The binder covers a mostly helical surface on a histidine kinase from Betaproteobacteria, where three helices and their neighboring loops present small nonpolar side chains, acidic residues and exposed backbone. The target sequence may represent a single domain of the protein, and the binder is a nanobody. All structures and effects on binding described here come from computation, and none has been measured.

Target sequence: MRVLYIDDDRINSLLFVEACRFAGGVETETAASGAEAMEVVQRWRPDLLVVDLHLPDTNGYALLPALRAQLQAPTLPAFLCTADETALVAGPAQEAGFDGCWSKPVDLQSILAELARRSGHSGLDRN

Starting nanobody: DVQLQASGGGSVQAGGSLRLSCVASQNGIENYAMGWYRQVPGSQRERVALIAGGITFYAGSVEGRFTISRDNAKNSIYLQMNNLKPEDSAVYYCRATRSRSYWGQGTQVTVSS

The predicted pose of the binder on its target:
């Protein structure tokens, strides 16, 4: 499974990459901006997106449909990641097409559980 | 639903310029991926330009010649088309995308040699 993690915070990005490396079976790429994310998807096709709401050059609500359009993948699984309270952003996230949202700092166990559920290896139980 | 009204098409000689406009029925277009697409009869629509927040993306065939922009106060996007070529002749459509996509009516651009 390939995951693109989009967050301008280097520490969050490193923590996510390390979590995926520890879990195994997850190949990761990161982007620190919307422009970088658009460049990455030209050369690397993700199976799942994790998108920060606030980026230096765009917002996650506008970025998600742009990435899906670039990939020609209108239902590509995507999760919003934000420092805002998730209850306040859940509605807007759903309207933008996100499959869920997570508060920062991201709960590692919740990420790994969701990635395992979407891996297509339904016979594997990691928990 | 978002309704989109495209305008500004027309006929121009090669090397000329046109500016397309697209007005949205809803506020908050900065939270959409907005774009321009074009279609020649018998072909699929192709993306020409995209704007999402402060980022833009262009098809290679138009890069350096076309500029997409957004005016949030007017709920509008624009496509400035410079140094037009006969191969730019097409019906141009604007698109707004969040969880669903919405399309404007086409506007014809014709570039003669």
């Amino acid at each position: 499974m390939r995951v693109l993690y989009i967050d301008d915070d280097r520490i969050n990005s490193l923590l996510f990459v390390e979590a995926c490396r520890f879990a195994g079976g997850v190949e990761t790429e990161t982007a620190a901006s919307g422009a970088e994310a658009m460049e990455v998807v030209q050369r690397w096709r993700p199976d799942l997106l994790v998108v920060d709401l606030h980026l230096p050059d765009t917002n996650g609500y506008a970025l998600l449909p742009a990435l899906r359009a670039q990939l020609q993948a209108p239902t590509l699984p995507a999760f919003l990641c934000t420092a805002d309270e998730t209850a306040l952003v859940a509605g807007p996230a759903q309207e933008a097409g996100f499959d869920g949202c997570w508060s920062k700092p991201v709960d590692l166990q919740s990420i790994l559980a969701e990635l395992a559920r979407r891996s297509g290896h339904s016979g594997l139980d990691r928990n | 639903d978002v309704q989109l009204q495209a305008s500004g098409g027309g006929s121009v000689q090669a090397g000329g310029s046109l500016r397309l406009s697209c007005v949205a029925s809803q506020n908050g277009i900065e939270n959409y991926a907005m774009g321009w697409y074009r279609q020649v009869p018998g072909s699929q629509r192709e993306r020409v330009a995209l704007i999402a927040g402060g980022i833009t993306f262009y098809a290679g065939s138009v890069e350096g010649r076309f500029t997409i922009s957004r005016d949030n106060a007017k709920n509008s996007i624009y496509l400035q088309m410079n140094n037009l070529k006969p191969e730019d002749s097409a019906v141009y459509y604007c698109r707004a995308t969040r969880s669903r996509s919405y399309w404007g009516q086409g506007t014809q651009v014709t570039v003669s040699s």

Numbering runs sequentially along each chain and follows no antibody scheme. At the start, the nanobody's CDR1 lies against target Y61, P65 and A66. CDR2 follows the target loop at D57 and T58 and also reaches G34, A35, M38 and A62, while CDR3 meets P65, P92, E95 and A96. Framework residue R47 hydrogen-bonds to target Q70. Every mutation is in the nanobody, and each round is built on and compared with the running best, initially the starting design.

Round 1 tests A33F in CDR1, where the alanine rests against target P65 and A66. The mutation is predicted to destabilize the complex severely. The variant cannot be placed reliably on the target, probably because a phenyl ring does not fit where a methyl group already meets the helix.

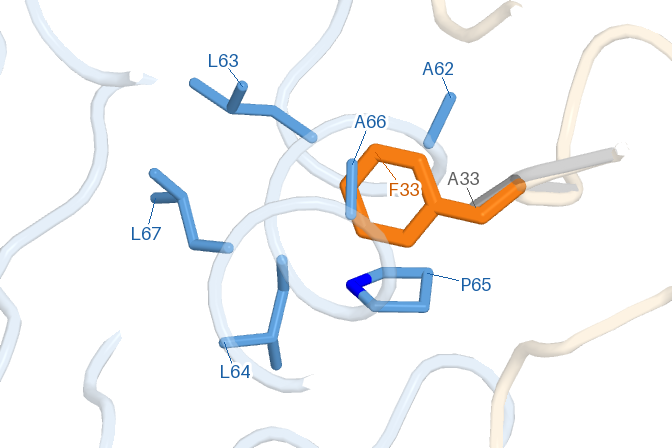
A33F is overlaid on the earlier pose beside target A62, P65 and A66, with the old side chain gray, the new one orange and target residues blue. Here and below, any dashes link polar atoms that lie close in one sampled model; the text counts only contacts that most of the models share.

Round 2 makes A52H in CDR2. The alanine contacts target A62, and its backbone hydrogen-bonds to T58. This variant is predicted to bind far more weakly. No dependable binding geometry emerges, which suggests that the space beside A62 is too tight for an imidazole ring.

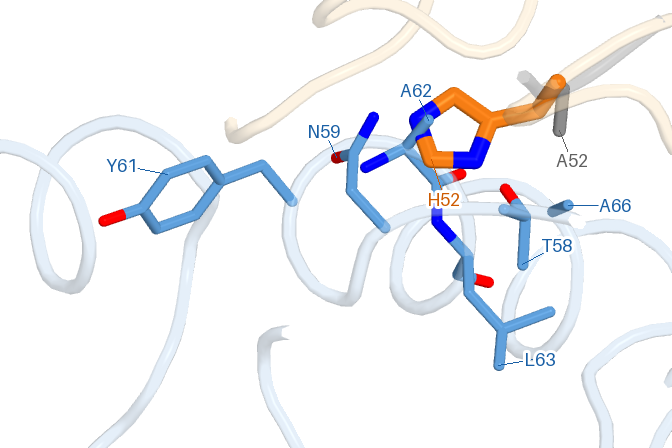
A52H is overlaid on the earlier pose near target T58, A62 and L63.

Round 3 pairs Y32F in CDR1 with G54P in CDR2. Y32 only grazes target A62, whereas G54 shares a backbone hydrogen bond with target D57. The pair is predicted to destabilize the complex greatly, and the binding mode becomes uncertain. Proline is the likelier cause, since it lacks an amide hydrogen and restricts the loop's shape, but neither mutation is tested alone.

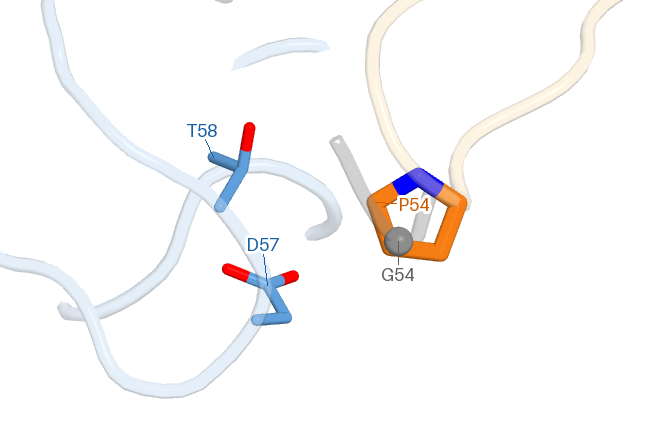
G54P is shown beside target D57 and T58.

Round 4 introduces S99R in CDR3, where the serine hydrogen-bonds to the backbone of target E95. The variant is predicted to bind much more tightly and becomes the running best. R99 keeps the main-chain bond with E95, adds a hydrogen bond to the backbone of Q94 and lies against G97. Its length probably lets it reach polar groups at the end of this helix that serine cannot.

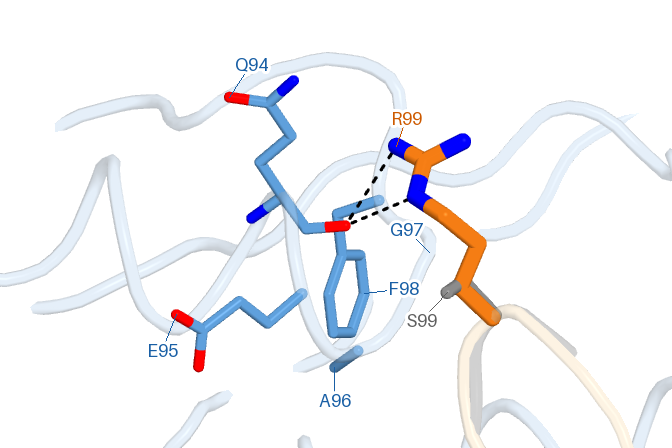
S99R is shown with target Q94, E95, A96 and G97.

Round 5 combines I55L in CDR2 with T97D in CDR3. I55 touches target G34, A35 and D57, and T97 sits against P65. Together the mutations are predicted to stabilize the complex, and both are carried forward. L55 stays against G34 and A35 and forms a backbone hydrogen bond with D57, while D97 only brushes P65 and A69. Nanobody L50 and R98 lose contact with target A66 and A96, respectively. A better-seated CDR2 backbone could explain the gain, although the two contributions cannot be separated.

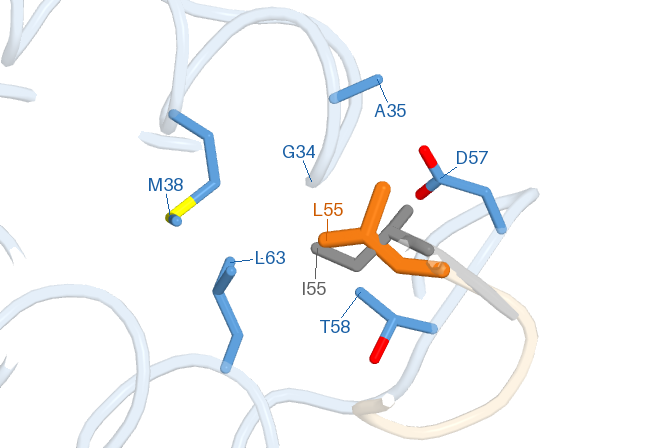
I55L is shown among target G34, A35, M38 and D57.

Round 6 makes N31T in CDR1 with G53L and F57M in CDR2. N31 hydrogen-bonds to target N59 and contacts Y61, G53 lies lightly along D57 to N59 and A62, and F57 touches M38. The prediction is that this variant binds far more weakly. It has no trustworthy placement on the target, so there are no new contacts to show which mutation is responsible.

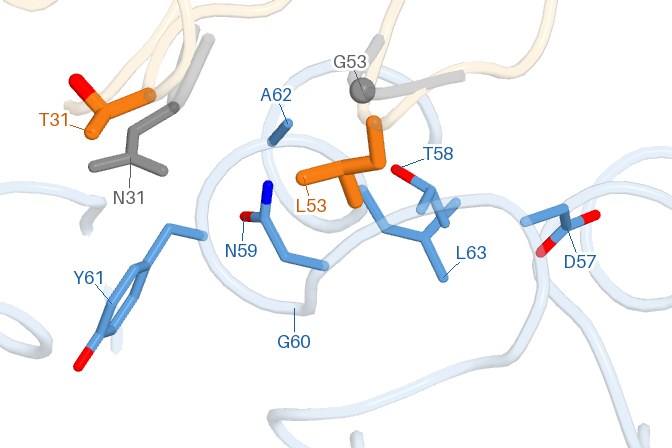
G53L and N31T are overlaid on the earlier pose along target D57 to L63.

Round 7 tests N31F, G54R and F57I. These replace the asparagine at target N59 and Y61, the glycine bonded to the D57 backbone and the phenylalanine at M38. The variant is predicted to bind more tightly, and all three mutations enter the running best. F31 gives up the hydrogen bond but lies against both N59 and Y61. R54 preserves the D57 bond and adds one to the backbone of target P56, while I57 still touches M38. The L50 and R98 contacts lost earlier return. Aromatic contact at Y61 and the added hydrogen bond are both plausible contributors, but neither is isolated.

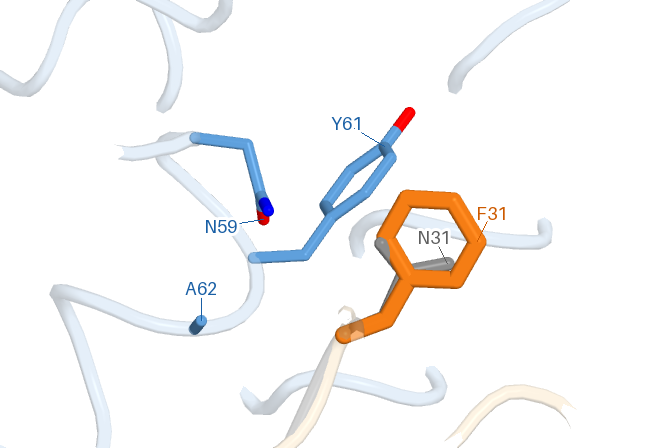
N31F is shown beside target N59, Y61 and A62.

Round 8 makes R99N. In the running best, the arginine's steady contact is with target G97. The mutation is predicted to destabilize the complex. N99 rests against E95 instead, so the shorter side chain appears to lose some useful reach while remaining polar.

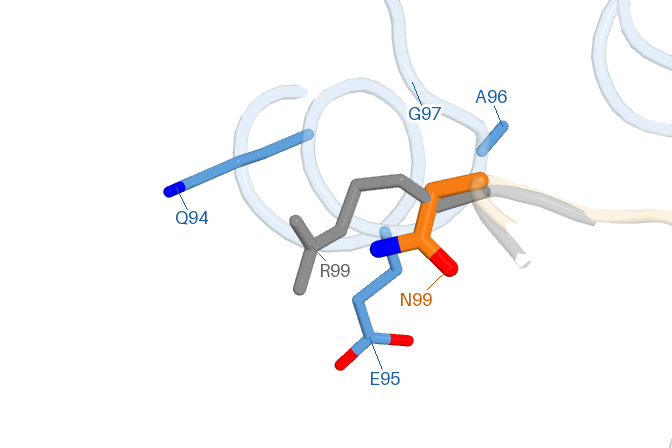
R99N is shown with target Q94 to G97.

Round 9 tests F31Y, adding a hydroxyl to the ring that lies against target N59 and Y61. Predicted binding is essentially unchanged, and F31 is retained. Y31 touches the same residues, which suggests that the ring supplies the contact and the hydroxyl adds little.

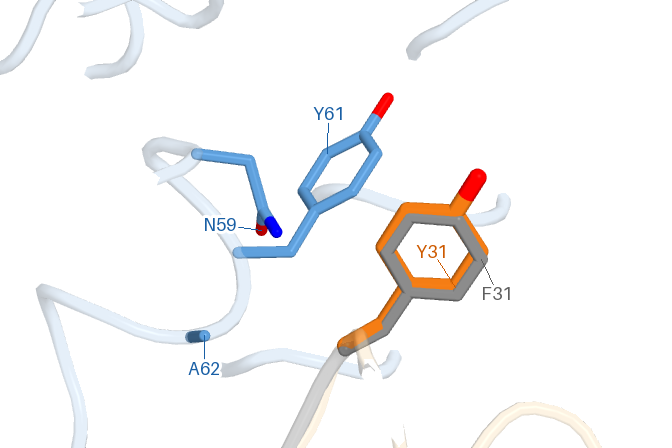
F31Y is shown beside target N59, Y61 and A62.

Round 10 reverses the charge of the side chain next to target G97 with R99E. The complex is predicted to be about as stable as before, and R99 stays. E99 makes only glancing contact with E95 and A96, so its contacts do not explain the tolerance. A positive charge is apparently unnecessary, even near the acidic E95, and a long polar side chain may be enough.

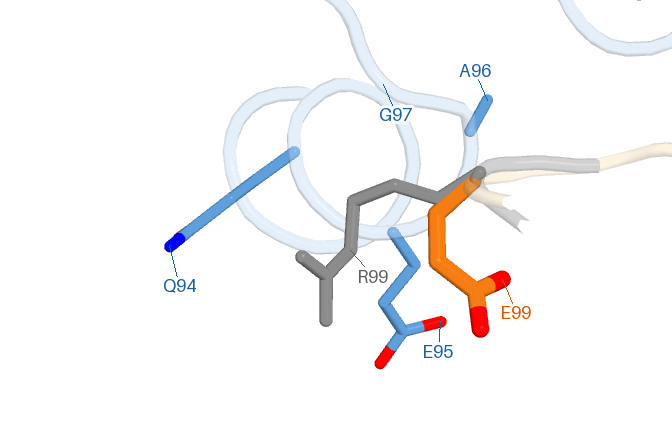
R99E is shown with target Q94 to G97.

Round 11 restores three starting residues through F31N, L55I and D97T. F31 contacts target N59 and Y61, L55 contacts G34, A35 and D57, and D97 now rests on P65. The combination is predicted to destabilize the complex strongly. N31 regains its hydrogen bond to N59 and still touches Y61, and T97 stays on P65. I55 extends to M38 and T58 but lacks leucine's backbone bond with D57. Nanobody R54 also gains contact with D57, and R99 regains its backbone bond with E95. These additions evidently do not compensate, so at least one of F31, L55 and D97 seems important.

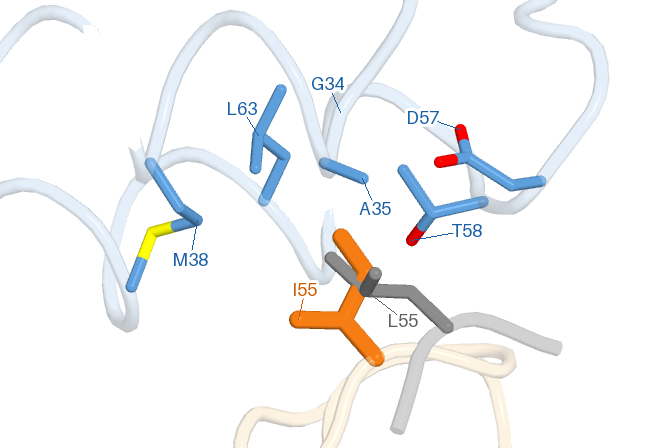
L55I is shown among target G34, A35, M38, D57 and T58.

Round 12 combines F31Y, Y32F and G53Y. F31 lies against target N59 and Y61, Y32 grazes A62, and G53 skims D57 to N59 and A62. The variant is predicted to bind about as tightly as the running best, which is kept. Y31 and F32 reproduce the old contacts, and Y53 settles against T58. Position 53 can therefore hold a large residue in this setting. The tolerance of F32 also points toward proline as the problem in round 3.

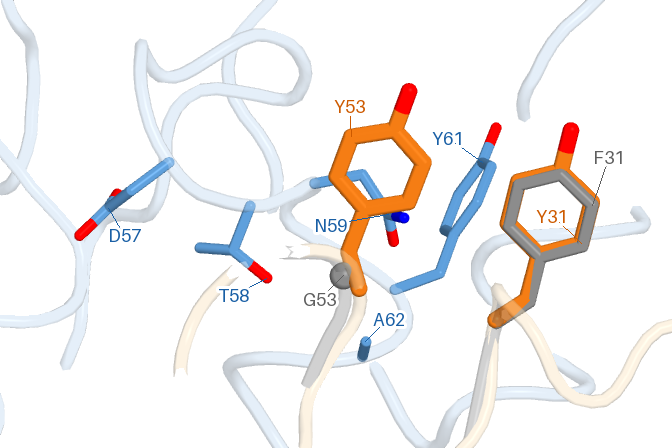
F31Y and G53Y are shown with target D57, T58, N59, Y61 and A62.

Round 13 makes R99I, again replacing the arginine that touches target G97. Much weaker binding is predicted. I99 holds no lasting contact with the target, the nanobody shifts, and its E30 and F31 lose their contacts with target N59. A branched nonpolar side chain probably suits this polar helix end poorly, and the disturbance extends to CDR1.

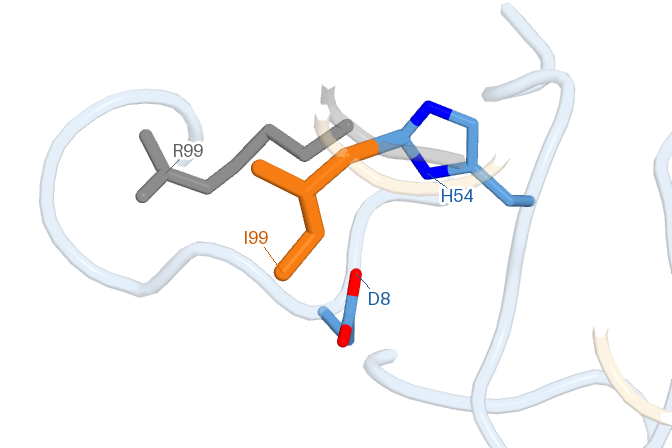
R99I is shown near target D8 and H54, with the old binder overlaid on the new pose.

Round 14 pairs F31E with R99N, replacing the ring at target N59 and Y61 and the arginine at G97. The pair is predicted to destabilize the complex. E31 keeps contact with Y61 and forms a backbone hydrogen bond with A62, while N99 forms one with E95. R99N alone gave a similar predicted loss, so no separate penalty can be assigned to F31E.

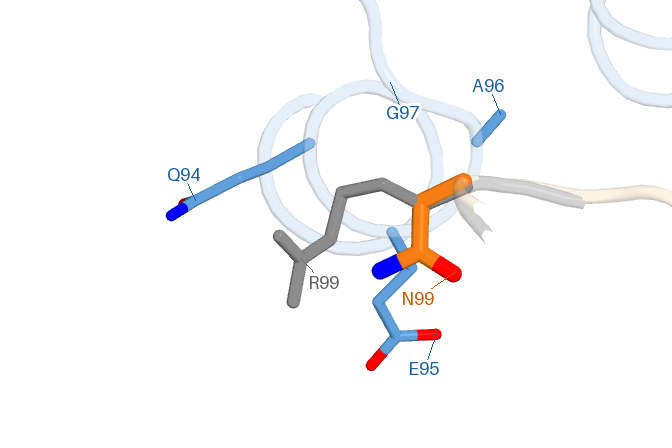
R99N is shown beside target Q94, E95, A96 and G97.

Round 15 alters CDR2 with A52Q, G53N and L55Y. A52 engages target T58 and A62, G53 lightly touches the same stretch, and L55 meets G34, A35 and D57. The variant is predicted to bind far more weakly, and its position on the target is unresolved. Crowding by Q52 would be consistent with the A52H result, although the other mutations may contribute.

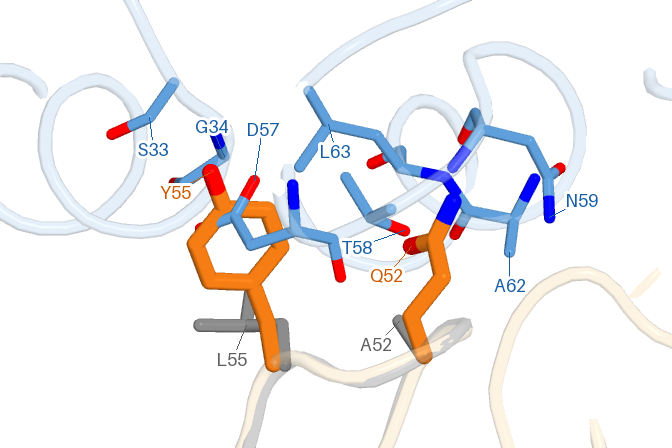
L55Y and A52Q are overlaid on the earlier pose near target G34, D57, T58 and A62.

Round 16 tests A33G and A52V, changing the alanine against target P65 and A66 and the one at T58 and A62. This pair is predicted to bind more weakly. G33 only skims A62 and P65, while V52 keeps the T58 backbone bond and touches A62, L63 and A66. Nanobody L50 loses A66, and R99 loses G97. The missing methyl group at 33, the extra bulk at 52, or both may disturb the fit.

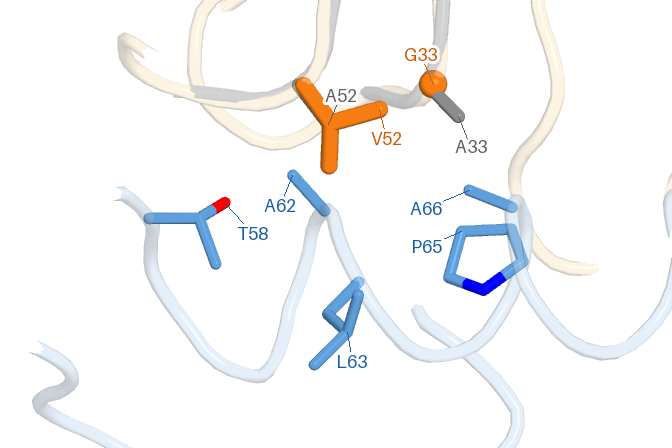
A52V and A33G are shown with target T58, A62, L63, P65 and A66.

Round 17 combines A52G with R98M. A52 meets target T58 and A62, and R98 in CDR3 lies along E95 and A96. The mutations are predicted to destabilize the complex sharply, and no credible bound arrangement is found. Glycine may loosen CDR2 and methionine removes a positive charge near E95, but the effects cannot be told apart.

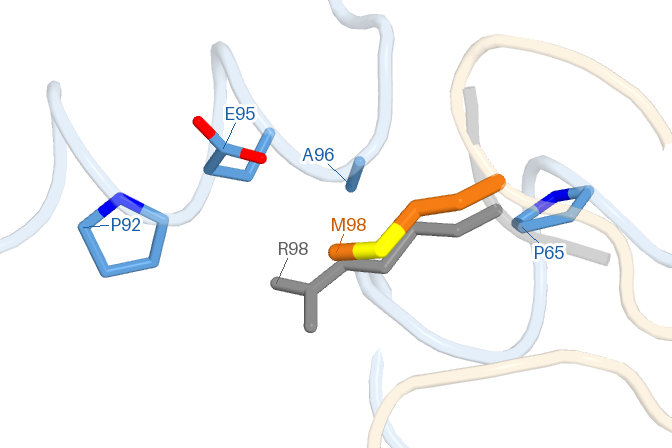
R98M is shown with target P65, P92, E95 and A96.

The best design overall is the one from round 7, carrying N31F, G54R, I55L, F57I, T97D and S99R. It is predicted to bind much more tightly than the starting nanobody, and its interface is modelled with confidence.

Final nanobody: DVQLQASGGGSVQAGGSLRLSCVASQNGIEFYAMGWYRQVPGSQRERVALIAGRLTIYAGSVEGRFTISRDNAKNSIYLQMNNLKPEDSAVYYCRADRRRSYWGQGTQVTVSS

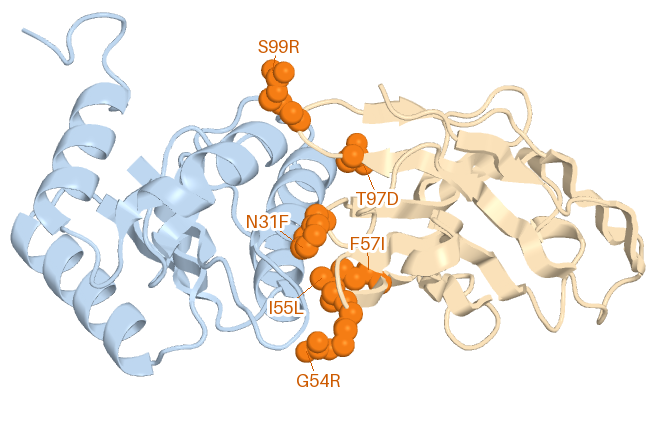
The final complex is shown with the target pale blue, the binder pale orange and the side chains that differ from the start as orange spheres.

Against this target, the predictions favor alanine at nanobody positions 33 and 52, close to the helix bearing target A62, P65 and A66. Phenylalanine at 33 and histidine at 52 are each highly disruptive, and combinations that put glycine at either site also fare worse. CDR2 should keep its backbone hydrogen bonds to target D57 and T58, which argues against proline at 54. The favored loop has arginine at 54 reaching P56, leucine at 55 against G34 and A35, and isoleucine at 57 against M38, although these were selected only in combinations.

At position 31, phenylalanine and tyrosine serve equally well beside target N59 and Y61. CDR3 is best left with aspartate at 97 by P65 and arginine at 98 along E95 and A96, neither of which was varied alone. The clearest single gain in predicted binding comes at position 99, which favors a long polar side chain near target Q94 to G97. Arginine or glutamate suits it, whereas the shorter serine and asparagine and the nonpolar isoleucine are best avoided.